Client: Which surface of the DUF967 domain protein does this minibinder cover?

The target is: MATTFTPPIPLIEKDIDAIIAAQSTIILPRFTATDAWEIGSSIRTRLLNHPKAVLISIILANQQPLFLATNHSGTSPDNSIWVSRKQKTVLRWGVPSYQMGAKFKGDEVAFAAKNALMGEKAGEYAIHGGAVPVFVKGVEGLVAVITVSGLAQEEDHGVVVEALRKFKEGLAE

The starting binder is: MSEEEYRKLAREVIEALKFLKYWTEESQKSFFPKLKEVFEELKKSSPELKKEIKENLRELIKIHKGTAKKILEELLKILES

Predicted structure:
Amino acid sequence: MATTFTPPIPLIEKDIDAIIAAQSTIILPRFTATDAWEIGSSIRTRLLNHPKAVLISIILANQQPLFLATNHSGTSPDNSIWVSRKQKTVLRWGVPSYQMGAKFKGDEVAFAAKNALMGEKAGEYAIHGGAVPVFVKGVEGLVAVITVSGLAQEEDHGVVVEALRKFKEGLAE
Amino acid sequence: MSEEEYRKLAREVIEALKFLKYWTEESQKSFFPKLKEVFEELKKSSPELKKEIKENLRELIKIHKGTAKKILEELLKILES
């Protein structure tokens, strides 16, 4: 009998303290274009057999793309819009999009009001999980944003954090 | 399952267990039934592979705490039974 093993995506509670604690575990010693390929490819491999299709994006803080791929067929241009909205939140506030959602308890109206996002501007951001800043030890500010769109928001966030943890632990070996 | 397939399964599960400490307690608990299923299957593997898996588990137990440590201890018991 053949048994395959695919662990579930580890979830981080939608709680500001829990999200900050997890973020503290994924501060990297470096981040290069080759590292982006390794991380993005690991996420793709992780999700190859997932029933849902996702879009995976890695951009530098200056918005230069380093990685863009799907896990398999089934995405649409809407996935690109969600990636853009989530990553824009991270670029502006320097925290995971999941953390911004936890801060406002998912209330997008309150989020928009607090930040004076009027009309179309409110739609430019998302406070749904799935975009995570990359920090490098000793460097002021984020150096990149890794985004997944296509799963439940807690899974989108969790799979990125998991990939960063695995990558970081692999460097220590 | 072939020995090669057992070794692949063992590598995959041990790699996942290295990061168990980073999961919430709820995620650890929800995944535990699948871990038990995998370890019951690994129980059928060669004595050599089971020895390797037990050694890896003992090392992981030394560096884990709380619920994650308890889960690892339960998985070790499956292979020792």

Consultant: Mainly the target's proline-rich N-terminal loop, from Thr3 to Leu11, plus a charged helix around Arg165. Every structure and binding effect here is computed, not measured.

Client: If we introduce Lys34Ser, should we expect the binder to improve?

Consultant: No, expect a decline. Lys34, on the binder's second helix, only grazes target Thr4, yet with serine the binder has no reliable placement. So slight a contact doesn't explain that.

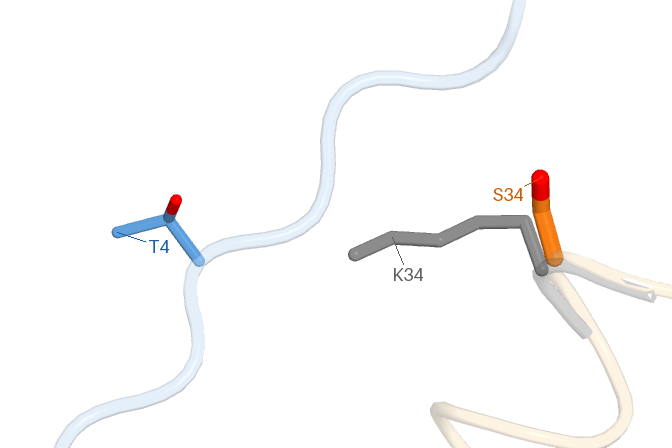
Lys34Ser overlaid on the baseline pose near target Thr4, with the old side chain gray, the new one orange and target residues blue. Dashes in these pictures mark polar contacts in a single prediction; the text goes by what most predictions agree on, which may be fewer bonds.

Client: After Leu35Tyr, does it bind more or less avidly?

Consultant: Less avidly, the prediction says. Leu35, on the second helix, rests against target Phe5, and the mutant's position is uncertain. Tyrosine may be too bulky there.

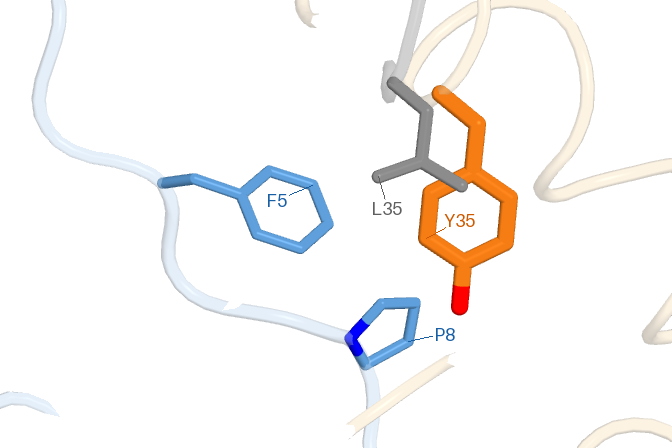
Leu35Tyr with target Phe5 and Pro8.

Client: Does binding survive Trp23Phe with Phe31Met intact?

Consultant: No, it is predicted to weaken. The binder's loop residue Trp23 meets target Pro7 and Pro10, while its Phe31 covers target Phe5, Pro7 and Pro8. The mutant finds no dependable fit. Aromatic faces suit prolines, so shrinking one or removing the other could be responsible.

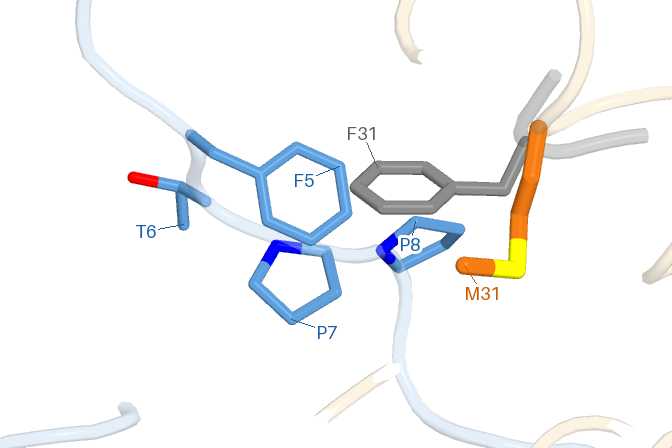
Phe31Met with target Phe5 through Pro8.

Client: Should we expect a gain from Phe19Met with Tyr22Phe?

Consultant: No, a decline is expected. On the binder's first helix, Phe19 lies against target Lys166 and Glu169, and Tyr22 against target Arg165. No convincing complex emerges, and the mutations' effects can't be separated.

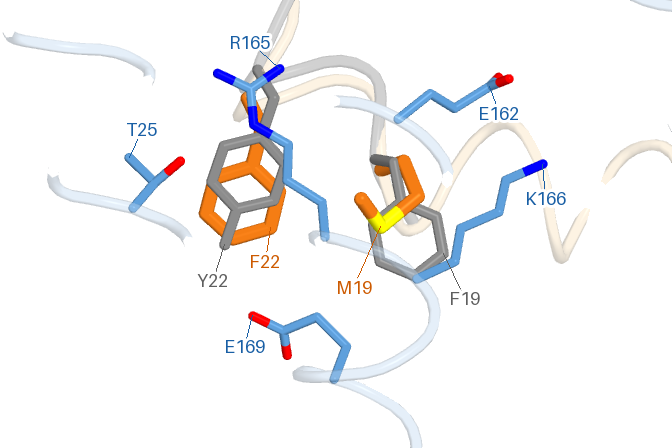
Phe19Met and Tyr22Phe overlaid on the baseline pose near target Arg165, Lys166 and Glu169.

Client: Is binding tighter or looser after Met1Gln with Val13Phe?

Consultant: Looser, by prediction. The binder's Met1 only brushes the target's first residue, while its Val13 sits against target Phe5. The new pose is uncertain; crowding at 13 is plausible, but neither mutation is isolated.

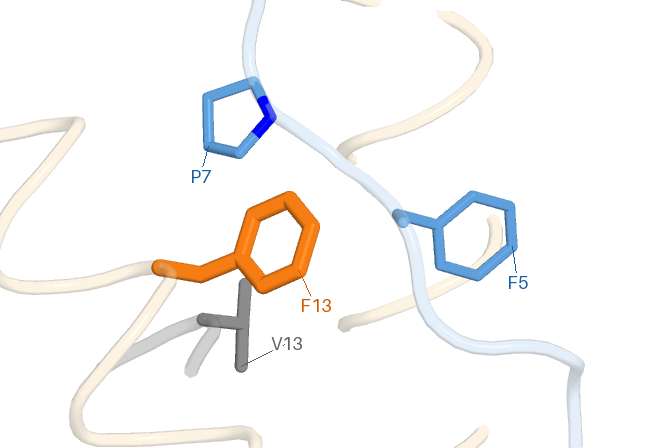
Val13Phe with target Phe5 and Pro7.

Client: Does binding hold up under Lys18Val with Val38Ile?

Consultant: No, modelled binding weakens. Binder Lys18 forms a salt bridge with target Glu173, and binder Val38 touches target Phe5. The mutant can't be placed reliably, perhaps through lost charge, added bulk or both.

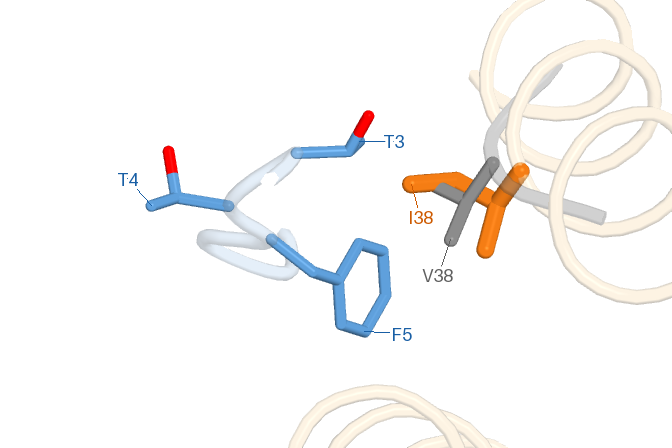
Val38Ile with target Thr3, Thr4 and Phe5.

Client: Would Phe19His improve the binder?

Consultant: No, expect it to do worse. Binder Phe19 lies along target Lys166 and Glu169, whereas histidine gives no settled arrangement. It may sacrifice hydrophobic contact without supplying a dependable charge.

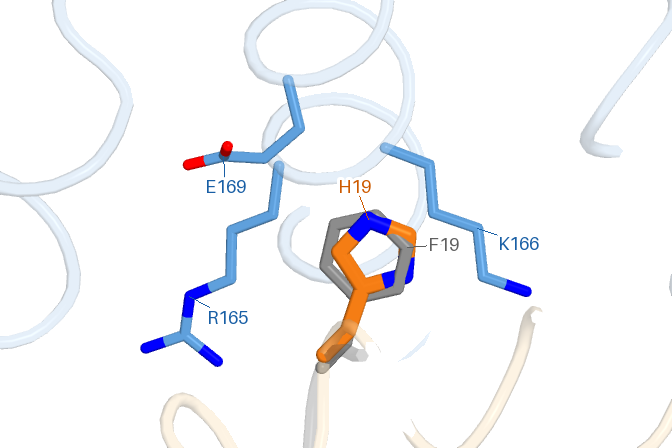
Phe19His overlaid on the baseline pose near target Arg165, Lys166 and Glu169.

Client: After Leu9Arg, is binding more or less avid?

Consultant: Less avid, as computed. Leu9, on the first helix, contacts target Thr3, and arginine leaves the docking uncertain. A long, charged side chain probably suits that contact poorly.

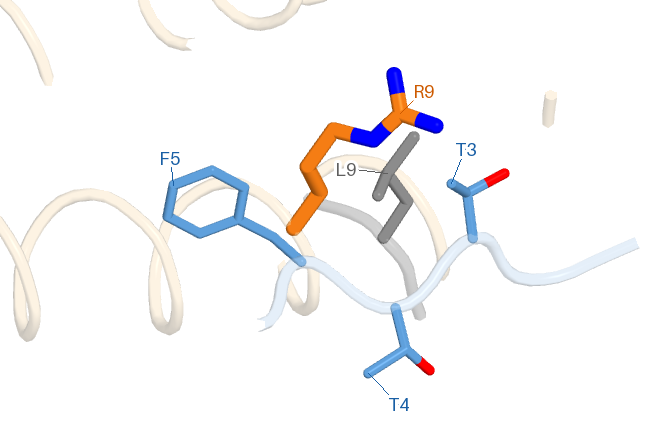
Leu9Arg with target Thr3, Thr4 and Phe5.

Client: Does binding come through Phe31Asp intact?

Consultant: No, it is expected to weaken. The second helix loses its ring against target Phe5, Pro7 and Pro8, and no trustworthy pose remains. Burying a carboxylate there is probably costly. The starting design remains the baseline.

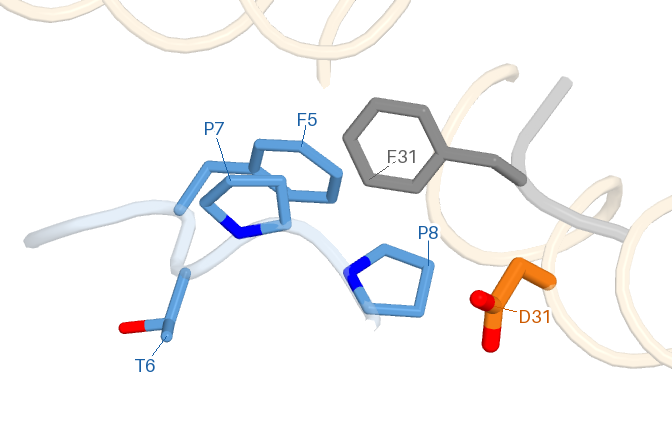
Phe31Asp with target Phe5 through Pro8.

Client: If we introduce Ser27Gln, should we expect improvement?

Consultant: Yes, expect a large one, and this becomes the baseline. Ser27, on the second helix, scarcely reaches target Leu11. Glutamine nestles against target Pro8 and Leu11 and hydrogen-bonds to the backbone of Ile9 and Leu11. Its longer reach probably lets the amide pin the loop. Binder Trp23 and Lys34 also gain contact with target Phe5, although the binder's Lys18 salt bridge goes and its Phe31 leaves target Pro7.

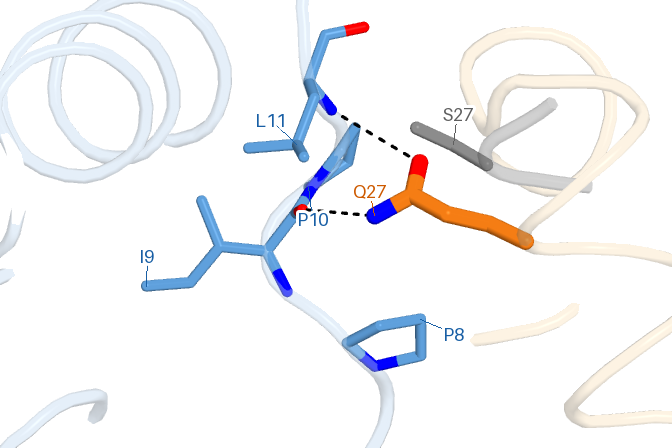
Ser27Gln with target Pro8 through Leu11.

Client: Does Thr24Val make binding stronger or weaker?

Consultant: Far weaker, the prediction says. Thr24, in the binder's loop, leans on target Leu11; valine only skims target Leu11 and Glu13. The side chains are similar in size, so threonine's hydroxyl may help shape the binder's loop.

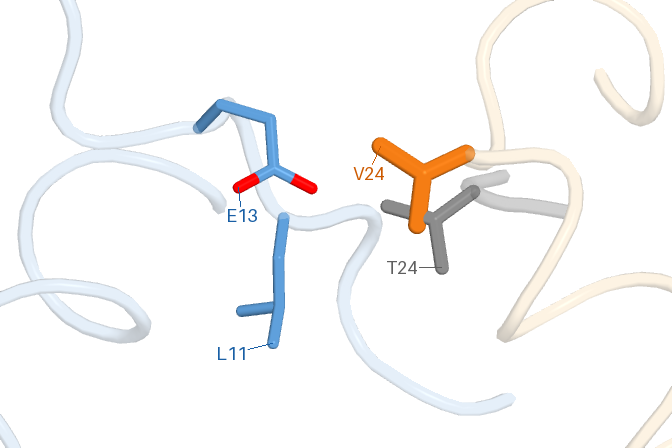
Thr24Val with target Leu11 and Glu13.

Client: Does binding survive Val38Ala intact?

Consultant: No, predicted binding falls. Binder Val38 presses against target Phe5, which alanine hardly reaches. Binder Trp23 also loses that ring. Despite some new contacts elsewhere, the ring's hydrophobic surroundings seem less complete.

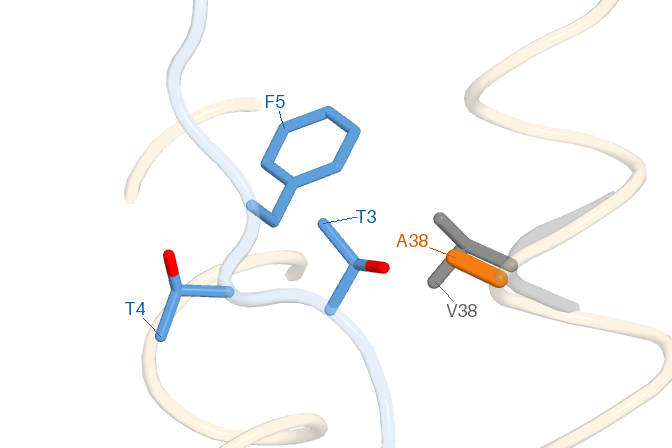
Val38Ala with target Thr3, Thr4 and Phe5.

Client: Should Phe19Asp with Lys34Gln improve things?

Consultant: Yes, improvement is expected, and both join Gln27 in the baseline. Binder Asp19 replaces ring packing with salt bridges to target Arg165 and Lys166, though it sits near the like charges of target Glu162 and Glu169. Binder Gln34 still touches target Phe5 but loses lysine's hydrogen bond to the target's Thr4 backbone. Binder Glu12 gains hydrogen bonds to target Thr4 and the Phe5 backbone. Charge pairing is a plausible cause, but neither mutation can take sole credit.

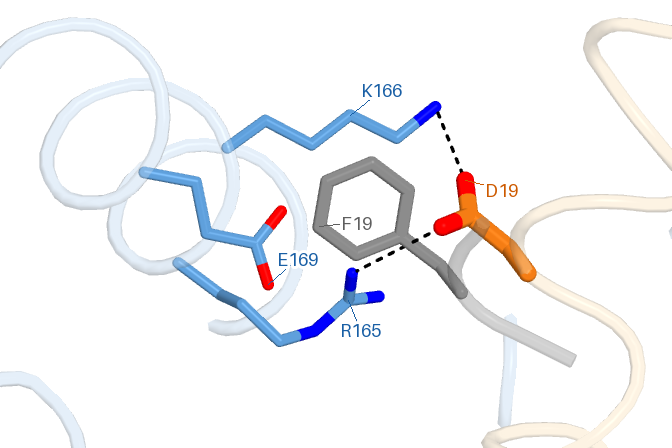
Phe19Asp with target Arg165, Lys166 and Glu169.

Client: On this baseline, does Leu35Tyr bind more or less avidly?

Consultant: Far less avidly, by prediction. Leucine again adjoins target Phe5, and tyrosine again leaves no credible placement. That suggests little room for a larger, more polar side chain.

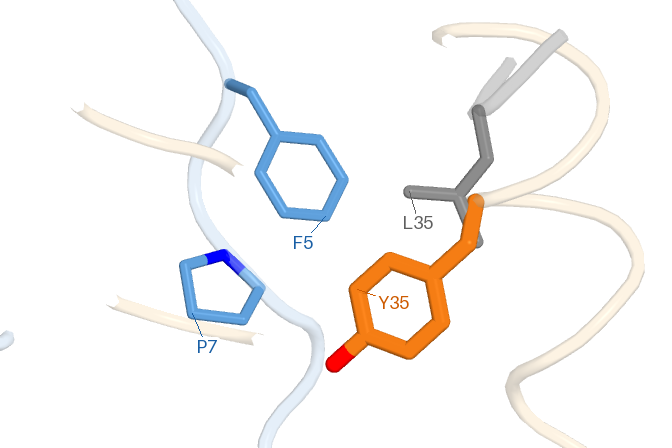
Leu35Tyr with target Phe5 and Pro7.

Client: Does binding withstand Leu42Phe?

Consultant: No, computed binding weakens. Neither side chain at this second-helix position keeps in touch with the target. However, hydrogen bonds from binder Glu12 to target Thr4 and binder Tyr22 to target Glu169 disappear, so the extra bulk may shift the helices.

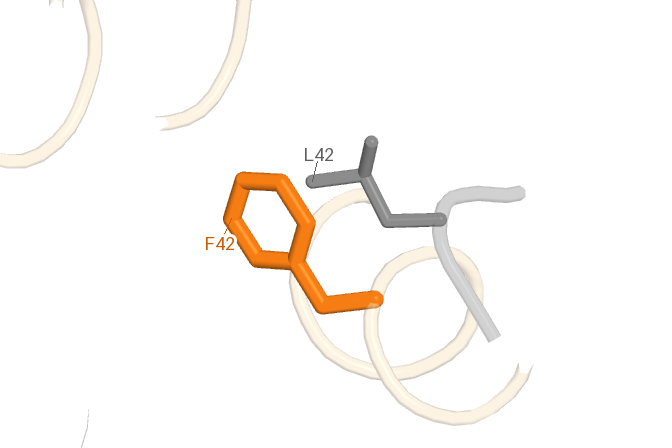
Leu42Phe, with no target residue close enough to draw.

Client: If we introduce Leu20Phe, should we expect a better binder?

Consultant: Yes, expect a gain, and it enters the baseline. Neither residue at this first-helix position consistently meets the target, and binder Tyr22 loses its hydrogen bond to target Glu169. The contacts don't explain the gain; better packing within the binder is only a guess.

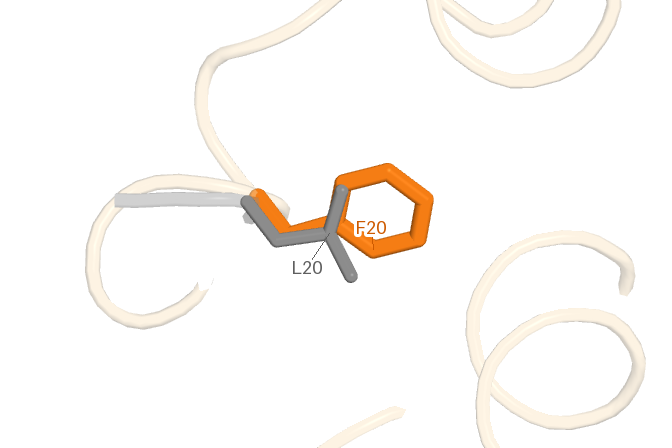
Leu20Phe, with no target residue close enough to draw.

Client: After Gln34Phe, is binding tighter or looser?

Consultant: Much looser, as modelled. Both side chains touch target Phe5, but binder Glu12 loses its hold on target Thr4, and binder Trp23 trades target Phe5 for Pro10. The added ring may disturb how the target's loop sits.

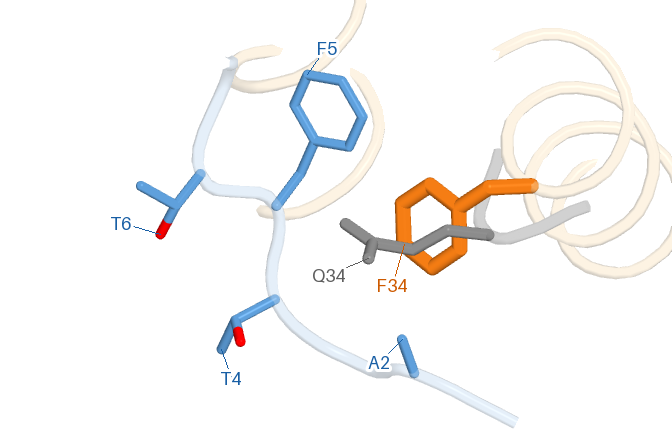
Gln34Phe with target Ala2, Thr4, Phe5 and Thr6.

Client: Which design comes out best?

Consultant: The one carrying Phe19Asp, Leu20Phe, Ser27Gln and Lys34Gln. It is predicted to bind far better than the start, with a confidently modelled interface.

Its sequence is: MSEEEYRKLAREVIEALKDFKYWTEEQQKSFFPQLKEVFEELKKSSPELKKEIKENLRELIKIHKGTAKKILEELLKILES

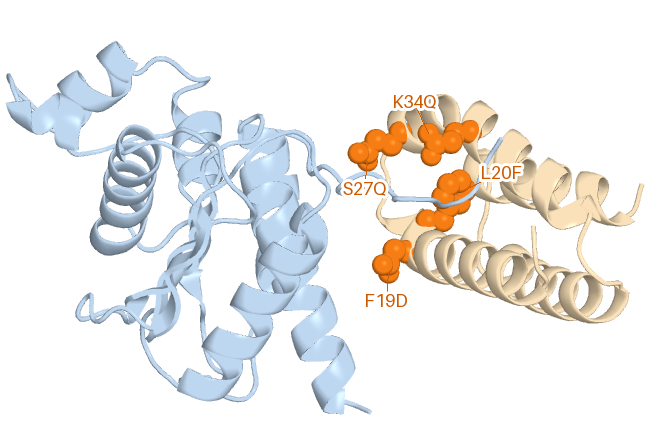
The whole final complex, with the target pale blue, the binder pale orange and side chains that differ from the start as orange spheres.

Client: So what does this target want from a binder?

Consultant: The predictions favor a close-fitting, largely hydrophobic seat for target Phe5, built from binder Val13, Ala16, Trp23, Phe31, Gln34, Leu35 and Val38, with the aromatic rings also meeting the target's prolines. They favor glutamine at binder position 27 to hydrogen-bond to the loop's backbone, and threonine at 24 beside target Leu11. Binder Leu9 and Glu12 hold target Thr4.

Aspartate at binder position 19, facing target Arg165 and Lys166, is favored in combination with glutamine at 34. Phenylalanine is favored at 20, apparently indirectly.

On the binder, the predictions argue against aromatic bulk at 34, 35 and 42, arginine at 9, histidine at 19, valine at 24, aspartate at 31, and trimming 34 to serine or 38 to alanine.